# Mutating a minibinder against heat shock protein HslJ

The target is HslJ from the Chryseobacterium group, possibly a single domain of it: MINKNTIKNLGFSAFAIAMLSLSSCSTTPKSSLPDGHTAKTSLDYPGVYLGVLPCADCSGIKTRIYLNKDNTYILQQDYLGKNGTSILENGTYSFDESGNVVNLKPKTKNGQSLKLFVGEDNISMLNQDGTKITTSLKDHYVLTKDYNELLNKKWYLKEMYGKAFDAQKTSKKEGYLSLDEKTSRYSSNAGCNQMNGAFTIEPGNKINFNQGMSTMMACQDMEAETTFGKVLKETKYFDVQLDKLLLLNSKHETIATFKVPVSKL

The starting binder has 86 residues: MKKVELIIENVDTGERKYAAVEYDPDTDKYEFKYDDPDDEDGFGVEITSLKIDEDDNITLNYEDISDDPEYADIRVVILSLVEDDD

Co-folded model of the target and the binder:
């Protein structure tokens, strides 16, 4: 049969096109990228994004969004004030048909389903219908890439090239990597010799570990230390996922994993 | 058994202290402790509730109970969730 929706769509084709055109002209976010390029295809969008969102009944909402390379995300929010709330939510994300908007799909139905317009080194929150926020507070809904989550922490080595690091079996000392913001120097150990050197960070989660100095003790397990040196040399990218640090090679393959240490209470 | 590792941060100075909340089966309560016992004279924080769902989503509520204006604002940041093997 004749479907009322089919007739409405045909009779509304010109009118619906006009309505879509009005929506596109007024409130739909537009990419600044060249024609044929989208955030999905052309931007280094994985990373950690930080901002402080407006809050009607608190001092602000410090918000971190981790967009991971594996299409998972972490949303971390701190509601500032006397009766504070701290939230951590997990889920997956996907790009919409434009390739410029990320939709967060929380694991739980009570989680936040955010729409994010992806820019060069920022993400911008959108209204639930995908339109831009146009109030005087619009600039407070932009989160910028943040690299400080990587720095000033002691990252304990867990795996290299898919093989677990076992401090109890191979070296008696925990393996670690620490990056000092003030000096731009790293400190590291893979169970025996200390290695220190310079590091640099560039947009797109790029990291380079320069040649460093190492102590020269004889060690019972030289394989782990040699492998760790190879990890540092091959590393081109990093990915911080809350308590996890991933180091990745030039092909974006994970070659080492680290964690923040367990608290001893 | 699950443990939530925390950073307690002074918003004004950026000073950070490390802490955790862990379920104690003997008391049937989540217990807050600073990692370093010397930090117990630190910022005034009371954890009022903790919820961890089956997907490891975490909601933590707390009160800033500091009564000194110089130390008025703190932030509790969730650092990690650590699972016990048993």
């Amino acid at each position: 049969m004749i479907n009322k929706n089919t007739i409405k769509n045909l009779g509304f084709s010109a009118f619906a096109i006009a309505m879509l055109s009005l929506s596109s002209c007024s409130t739909t976010p537009k990419s600044s990228l060249p024609d044929g390029h989208t955030a999905k295809t052309s931007l280094d969008y994985p990373g950690v994004y930080l901002g402080v969102l407006p809050c009607a009944d608190c001092s602000g909402i410090k918000t971190r969004i981790y967009l991971n390379k594996d299409n998972t995300y972490i949303l971390q929010q701190d509601y500032l004030g006397k009766n504070g709330t701290s939230i951590l939510e997990n889920g997956t994300y996907s790009f919409d048909e434009s390739g410029n908007v990320v939709n967060l799909k929380p694991k739980t139905k009570n989680g936040q389903s955010l729409k994010l317009f992806v820019g060069e080194d920022n993400i911008s929150m959108l209204n639930q219908d995908g339109t831009k926020i146009t109030t005087s507070l619009k600039d407070h809904y932009v989160l910028t890439k943040d690299y400080n989550e990587l720095l000033n922490k002691k990252w304990y080595l867990k795996e290299m090239y898919g093989k677990a690091f076992d401090a109890q079996k191979t070296s008696k000392k925990e393996g670690y990597l620490s990056l000092d913001e003030k000096t731009s120097r790293y400190s590291s150990n893979a169970g025996c010799n200390q290695m220190n050197g310079a590091f640099t960070i560039e947009p797109g989660n790029k990291i380079n570990f320069n040649q460093g100095m190492s102590t020269m003790m004889a060690c019972q397990d030289m394989e782990a230390e040699t492998t760790f040196g190879k990890v540092l040399k091959e590393t081109k990218y990093f990915d911080v996922q809350l308590d996890k640090l991933l180091l990745l090679n030039s092909k974006h393959e994970t070659i080492a994993t680290f964690k923040v240490p367990v608290s001893k209470l | 058994m699950k443990k939530v590792e925390l950073i307690i941060e002074n918003v004004d100075t950026g000073e950070r202290k490390y802490a955790a909340v862990e379920y104690d089966p003997d008391t049937d309560k989540y217990e807050f402790k600073y990692d370093d016992p010397d930090d117990e004279d630190g910022f005034g924080v009371e954890i009022t509730s903790l919820k961890i769902d089956e997907d490891d989503n975490i909601t933590l509520n707390y009160e800033d109970i500091s009564d000194d204006p110089e130390y008025a604002d703190i932030r509790v940041v969730i650092l990690s969730l650590v699972e016990d093997d048993d």

The site centers on a target strand running from Asn83 to Asn90. The binder's fifth strand pairs with it, backbone to backbone. The binder's sixth strand also reaches target Lys62, Gln76, Asp78 and Leu80, while other binder residues meet target Val262 and Ser263 near the C-terminus.

All structures and binding effects here are computed predictions, and none is measured. Each mutant is compared with the parent, the best design up to that point.

## Along the fifth and sixth strands

The first mutant changes Ile58 to Met. In the binder's fifth strand, Ile58 forms a backbone hydrogen bond with target Leu88. The mutant's predicted engagement with the target remains about steady, and the parent stays. Met58 keeps that bond, and binder Ile78 adds a backbone hydrogen bond to target Ser86. A main-chain contact can survive a change of side chain, which probably explains the tolerance.

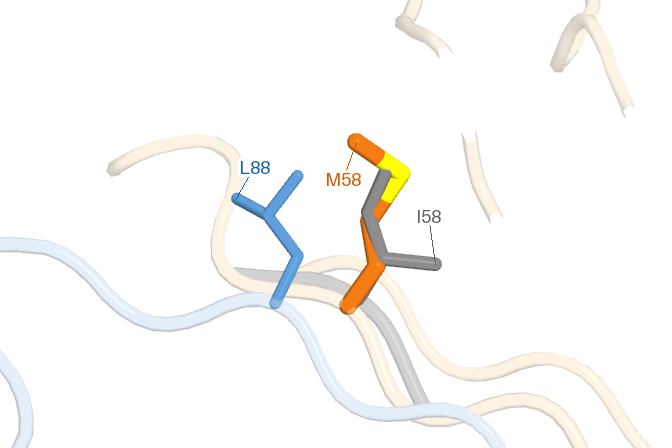
Ile58 to Met beside target Leu88, with the old binder laid onto the new pose; in close-ups the old side chain is gray, the new one orange and target residues blue. The close-ups each come from a single predicted structure, whose polar contacts are dashed; only those that persist from model to model count as bonds in the text.

The next mutant combines Ala20 to Ser, Arg75 to Lys and Leu79 to Asp. Ala20, in the second strand, has no lasting target contact, and the loop residue Leu79 rests on target Val260. Arg75, in the sixth strand, lies against target Lys62, Asp78 and Leu80, forming a salt bridge with Asp78 but sharing the charge of Lys62. If these mutations are applied, binding is predicted to go down, so they are dropped. Ser20 and Asp79 make no stable contact, and Lys75 retains only the unfavorable proximity to Lys62. The lost packing and salt bridge are plausible causes, though no single mutation can be blamed.

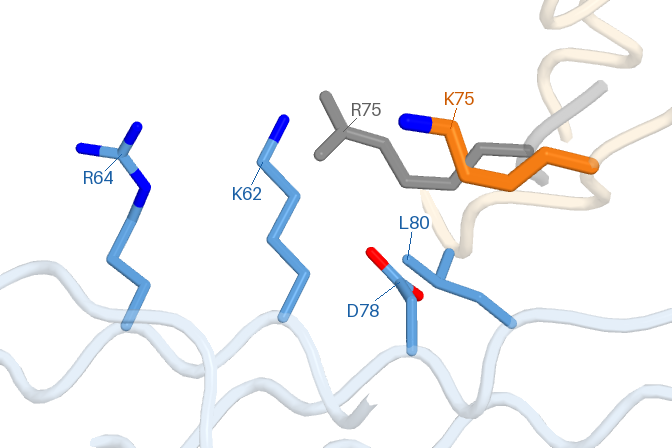
Arg75 to Lys, with target Lys62, Arg64, Asp78 and Leu80.

Tyr62 to Leu alters a fifth-strand residue that pairs with the backbone of target Gly84 and lies over Gly84 and Thr85. Introduced into this binder, it is a large predicted setback and is not kept. The complex has no reliable pose, so new contacts cannot be read. Glycine leaves a surface that a flat ring can cover, and branched leucine may be a poor substitute.

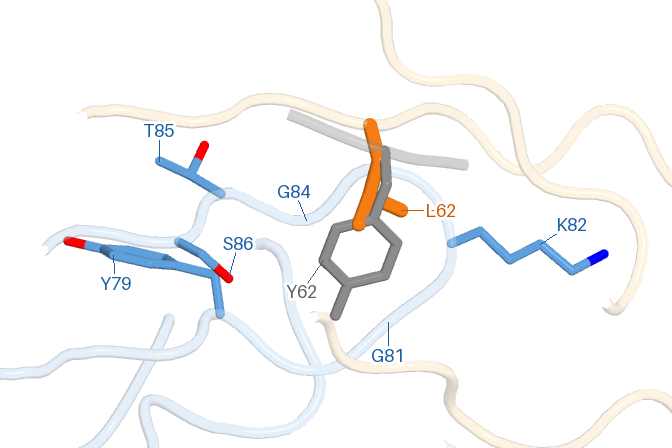
Tyr62 to Leu, with target Tyr79, Gly81, Lys82, Gly84, Thr85 and Ser86.

Further along that strand, Asp64 to Trp replaces a residue whose backbone bonds to that of target Lys82. Note on this mutation: it leaves predicted affinity about as is, and the parent stands. The binder shifts, and Trp64 leans on Lys82 without the backbone bond. The new packing may simply offset the lost pairing.

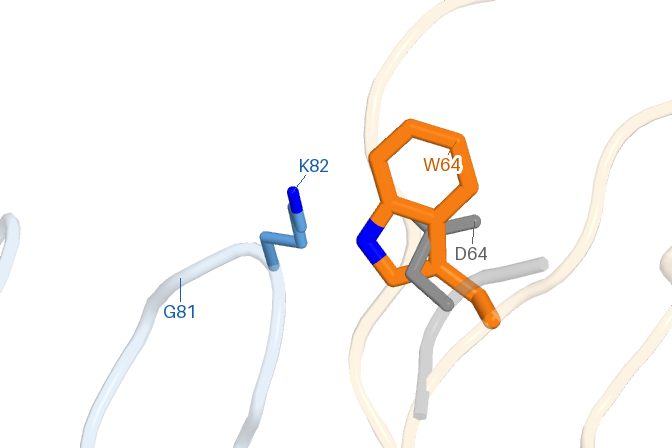
Asp64 to Trp, with target Gly81 and Lys82 and the old binder laid onto the new pose.

## The rim of the interface

Asp35 to Tyr changes a binder loop residue that touches and hydrogen-bonds to target Ser263. This mutant's engagement with the target is predicted to intensify, and it becomes the parent. Tyr35 has no persistent target contact, although binder Asp64 now packs against target Lys82. The contacts offer no clear explanation, and the effect may be indirect.

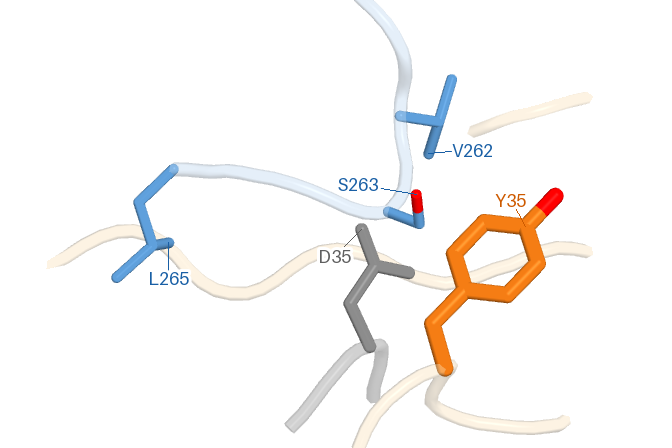
Asp35 to Tyr, with target Val262, Ser263 and Leu265.

In the fourth strand, Asp53 to Met replaces a residue that only grazes target Thr108. With this mutation, binding is expected to stay roughly flat, so the parent is unchanged. The pose moves, Met53 brushes target Asn110, and binder Asp55 gains a hydrogen bond to Thr108. Position 53 seems too peripheral for either side chain to contribute much.

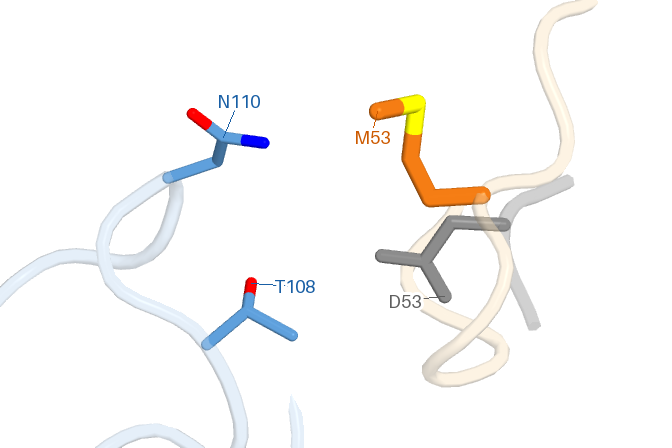
Asp53 to Met, with target Thr108 and Asn110.

## The central strands and the sheet around them

Ile78 to Tyr affects a sixth-strand residue that sits against target Ser86, Ile87 and Leu88 and hydrogen-bonds through its backbone to Gln76. The mutation is a major setback for predicted binding and is discarded. Tyr78 makes only glancing contact with target Gln76 and Leu242. In the shifted pose, binder Tyr62 gains a hydrogen bond to target Asp78, but binder Asn57 loses one to target Asn90. The ring probably cannot fit where isoleucine nests against the target strand.

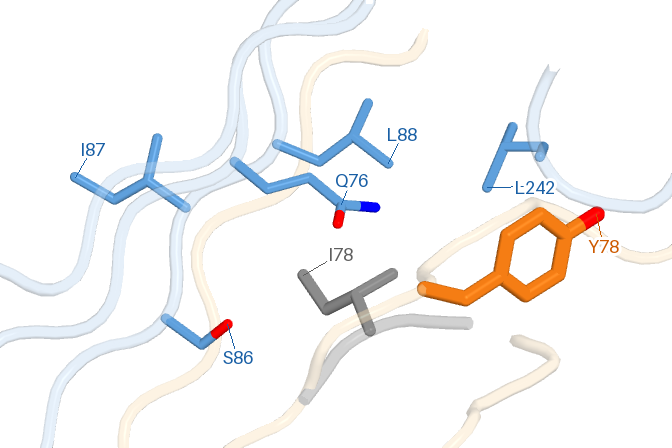
Ile78 to Tyr, with target Gln76, Ser86, Ile87, Leu88 and Leu242.

Tyr18 to Phe, Asn57 to Ser and Val76 to Leu come together. Tyr18, in the second strand, has no regular target contact. Asn57, in the fifth, touches target Glu89 and hydrogen-bonds to Asn90, while the backbone of Val76, in the sixth, bonds to target Ser86. Note on this set: it weakens predicted affinity and is not carried forward. The binder repositions, Phe18 reaches target Leu265, and Leu76 keeps the backbone bond. Ser57 touches Glu89 and Thr108 but no longer bonds to Asn90. Serine may be too short for that role, though its effect is not isolated.

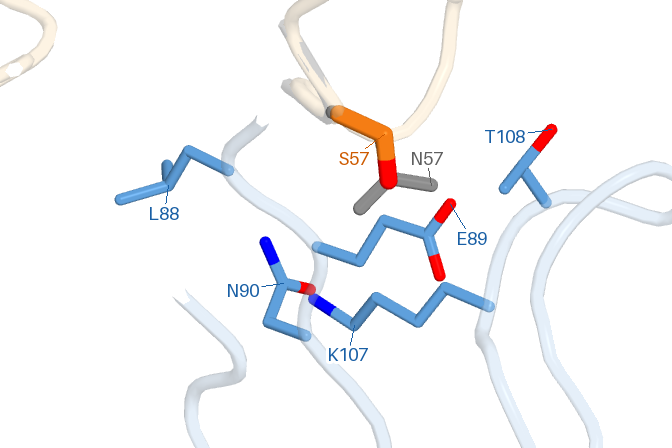
Asn57 to Ser, with target Leu88, Glu89, Asn90, Lys107 and Thr108.

Leu60 to Tyr falls midway along the fifth strand, where Leu60 pairs with the backbone of target Ser86. The mutant's modelled engagement fades sharply, and the parent stays. Tyr60 touches Ser86, but the pose shifts and the backbone bond disappears, as do those from binder Tyr62 to target Gly84 and binder Asp64 to target Lys82. The bulky ring likely pries the paired strands apart.

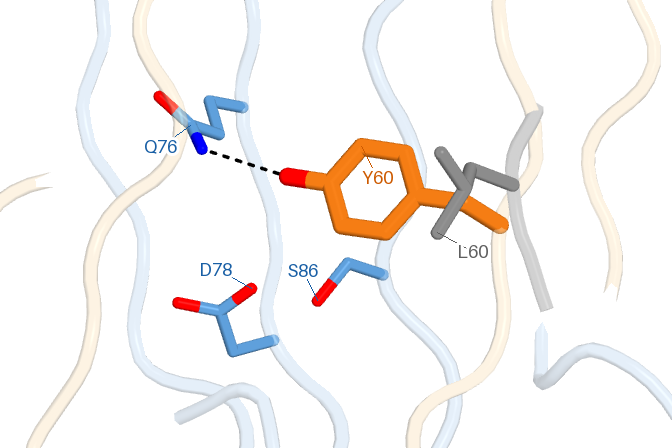
Leu60 to Tyr, with target Gln76, Asp78 and Ser86.

Ala19 to Gln changes a second-strand residue with no consistent target contact. If it is applied, computed binding goes down, so Ala19 is retained. Gln19 does not engage the target either, while binder Leu79 picks up target Leu265. These contacts do not explain the decline.

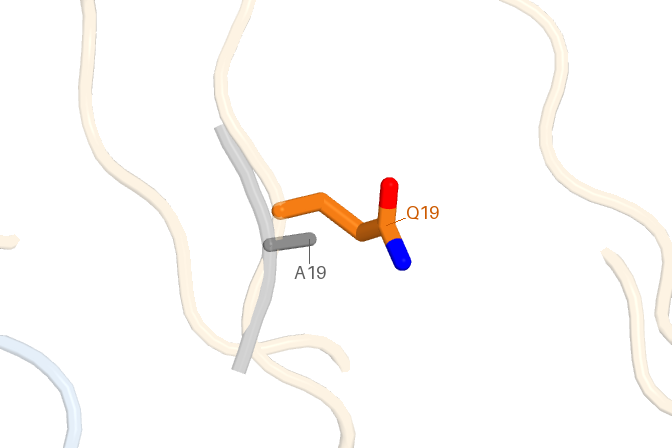
Ala19 to Gln, with no target residue near enough to draw.

Another mutant combines Leu60 to Phe, Arg75 to Leu and Ile78 to Leu. The original residues supply, respectively, the backbone bond to target Ser86, the salt bridge to target Asp78, and the packing along target Ser86 to Leu88. Together the mutations are a severe predicted setback, and none is kept. No dependable pose emerges. A ring at position 60 may crowd the strands as tyrosine appears to, but the other mutations could matter just as much.

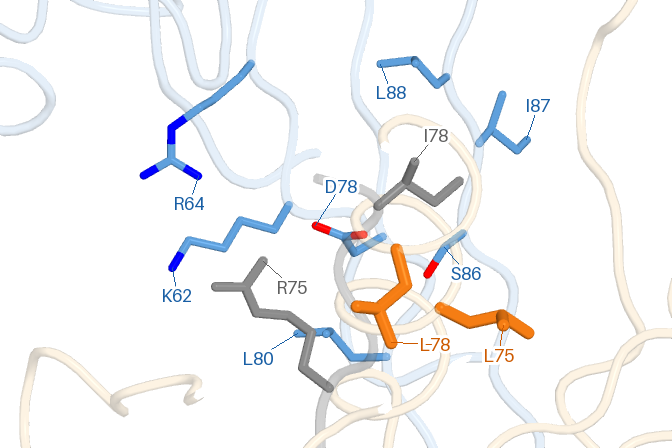
Ile78 to Leu and Arg75 to Leu, laid onto the earlier design's pose, with target Lys62, Arg64, Asp78, Leu80, Ser86, Ile87 and Leu88.

## Positions at the margin

Tyr35 to Phe removes the hydroxyl from a loop residue with no lasting target contact. Note on this mutation: it lowers predicted affinity, so Tyr35 stays. Phe35 also makes no stable contact, though binder Tyr18 now meets target Ser263. An aromatic ring alone apparently does not reproduce the effect of tyrosine, but the contacts do not show why.

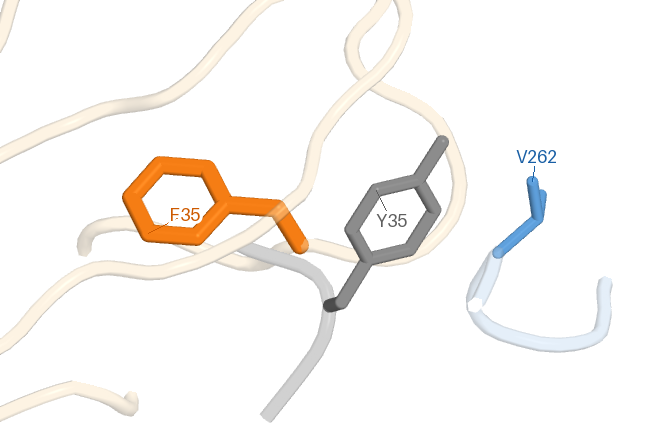
Tyr35 to Phe, with target Val262.

Ile74 to Val shortens a sixth-strand binder residue that just skims target Gly81. Engagement with the target is predicted to fade, and the mutation is dropped. Val74 has no persistent target contact. So faint a lost contact is a weak explanation, and packing within the binder may be involved.

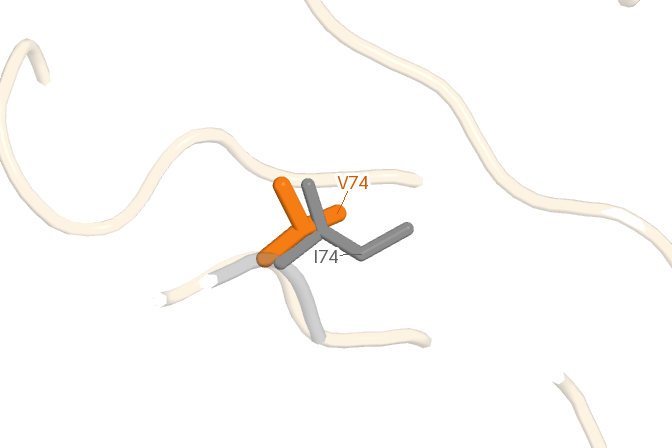
Ile74 to Val, with no target residue near enough to draw.

## The sixth strand and the loop beyond

Arg75 to Glu reverses the charge of the binder residue that bridges to target Asp78 and lies against target Lys62 and Leu80. With this mutation, binding is predicted to go up, and the mutant becomes the parent. Glu75 forms salt bridges with target Lys62 and Arg64. Binder Tyr62 also gains packing and a hydrogen bond with Asp78, and binder Thr59 touches target Ile87. The patch appears to suit an acid, which turns repulsion from Lys62 into attraction. That fits the poorer predictions for the mutants carrying Lys75 or Leu75, though both include other mutations.

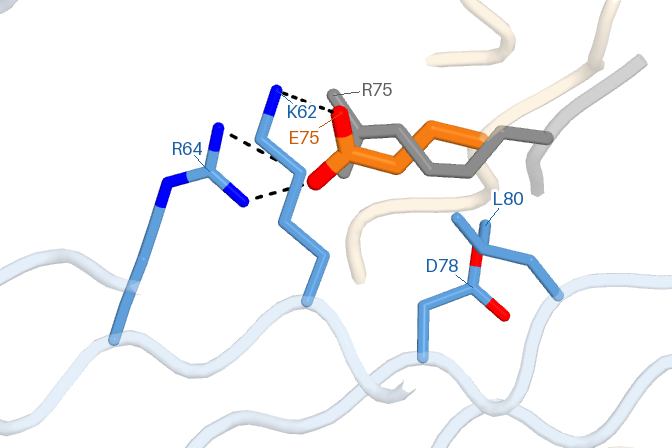
Arg75 to Glu, with target Lys62, Arg64, Asp78 and Leu80.

Asn61 to Asp, Leu79 to Met and Leu81 to Arg are made together. Asn61, in the fifth strand, hydrogen-bonds to target Thr85. In the loop, Leu79 now rests on target Val262 and Leu265, and Leu81 has no regular contact. The combination is a predicted improvement for binding and becomes the parent. Asp61 keeps the Thr85 bond, and Met79 extends the hydrophobic contact to target Leu242. Arg81 lies along target Ile74 and hydrogen-bonds to Asn90. Elsewhere, binder Ile7 meets target Val262 and binder Ser66 bonds through its backbone to target Lys82, while the Thr59 contact lapses. The reach of the longer loop side chains plausibly helps, but the credit cannot be divided.

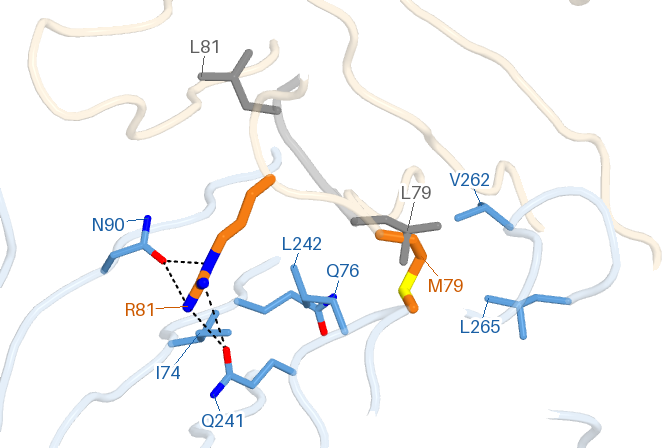
Leu79 to Met and Leu81 to Arg, with target Ile74, Gln76, Asn90, Gln241, Leu242, Val262 and Leu265.

Ile78 to Val trims the binder side chain lying against target Ser86, Ile87 and Leu88, at a position whose backbone bonds to Gln76. Note on this mutation: it weakens expected affinity, and Ile78 is retained. Val78 keeps the Gln76 bond and Leu88 contact but loses Ser86 and Ile87. The bond from binder Ser66 to target Lys82 also disappears. Valine seems to underfill a space that tyrosine overfills.

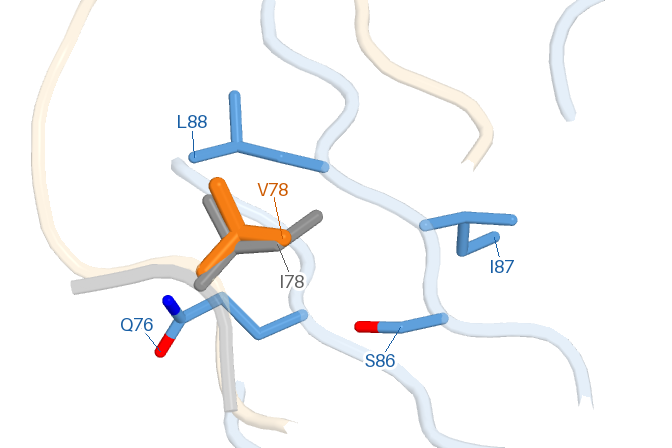
Ile78 to Val, with target Gln76, Ser86, Ile87 and Leu88.

## The resulting design

The best design carries Asp35 to Tyr, Asn61 to Asp, Arg75 to Glu, Leu79 to Met and Leu81 to Arg. It is predicted to bind far better than the starting binder, with a confidently modelled interface.

Its sequence is: MKKVELIIENVDTGERKYAAVEYDPDTDKYEFKYYDPDDEDGFGVEITSLKIDEDDNITLDYEDISDDPEYADIEVVIMSRVEDDD

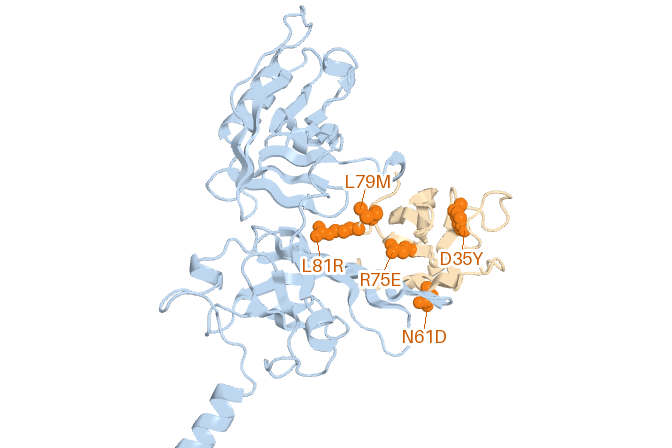
The whole final complex, with the target pale blue, the binder pale orange and side chains that differ from the start as orange spheres.

## What the target wants

The predictions favor intact backbone pairing of binder positions 58, 60, 62 and 64 with target Leu88, Ser86, Gly84 and Lys82. Positions 58 and 64 tolerate the substitutions tried, whereas the middle prefers leucine at 60 and tyrosine at 62. Isoleucine fits best at 78, and an acid at 75 complements target Lys62 despite nearby Asp78.

With less certainty, since they are tested only in combinations, the predictions favor Asn57 and Arg81 for hydrogen bonding to target Asn90, and a flexible hydrophobic side chain at 79 for target Leu242, Val262 and Leu265. They also prefer binder Tyr35, Ala19 and Ile74, for reasons the contacts leave open. The changes to avoid are rings at 60 or 78, a smaller side chain at 78, leucine in place of the ring at 62, and probably a positive charge at 75 or an acid at 79.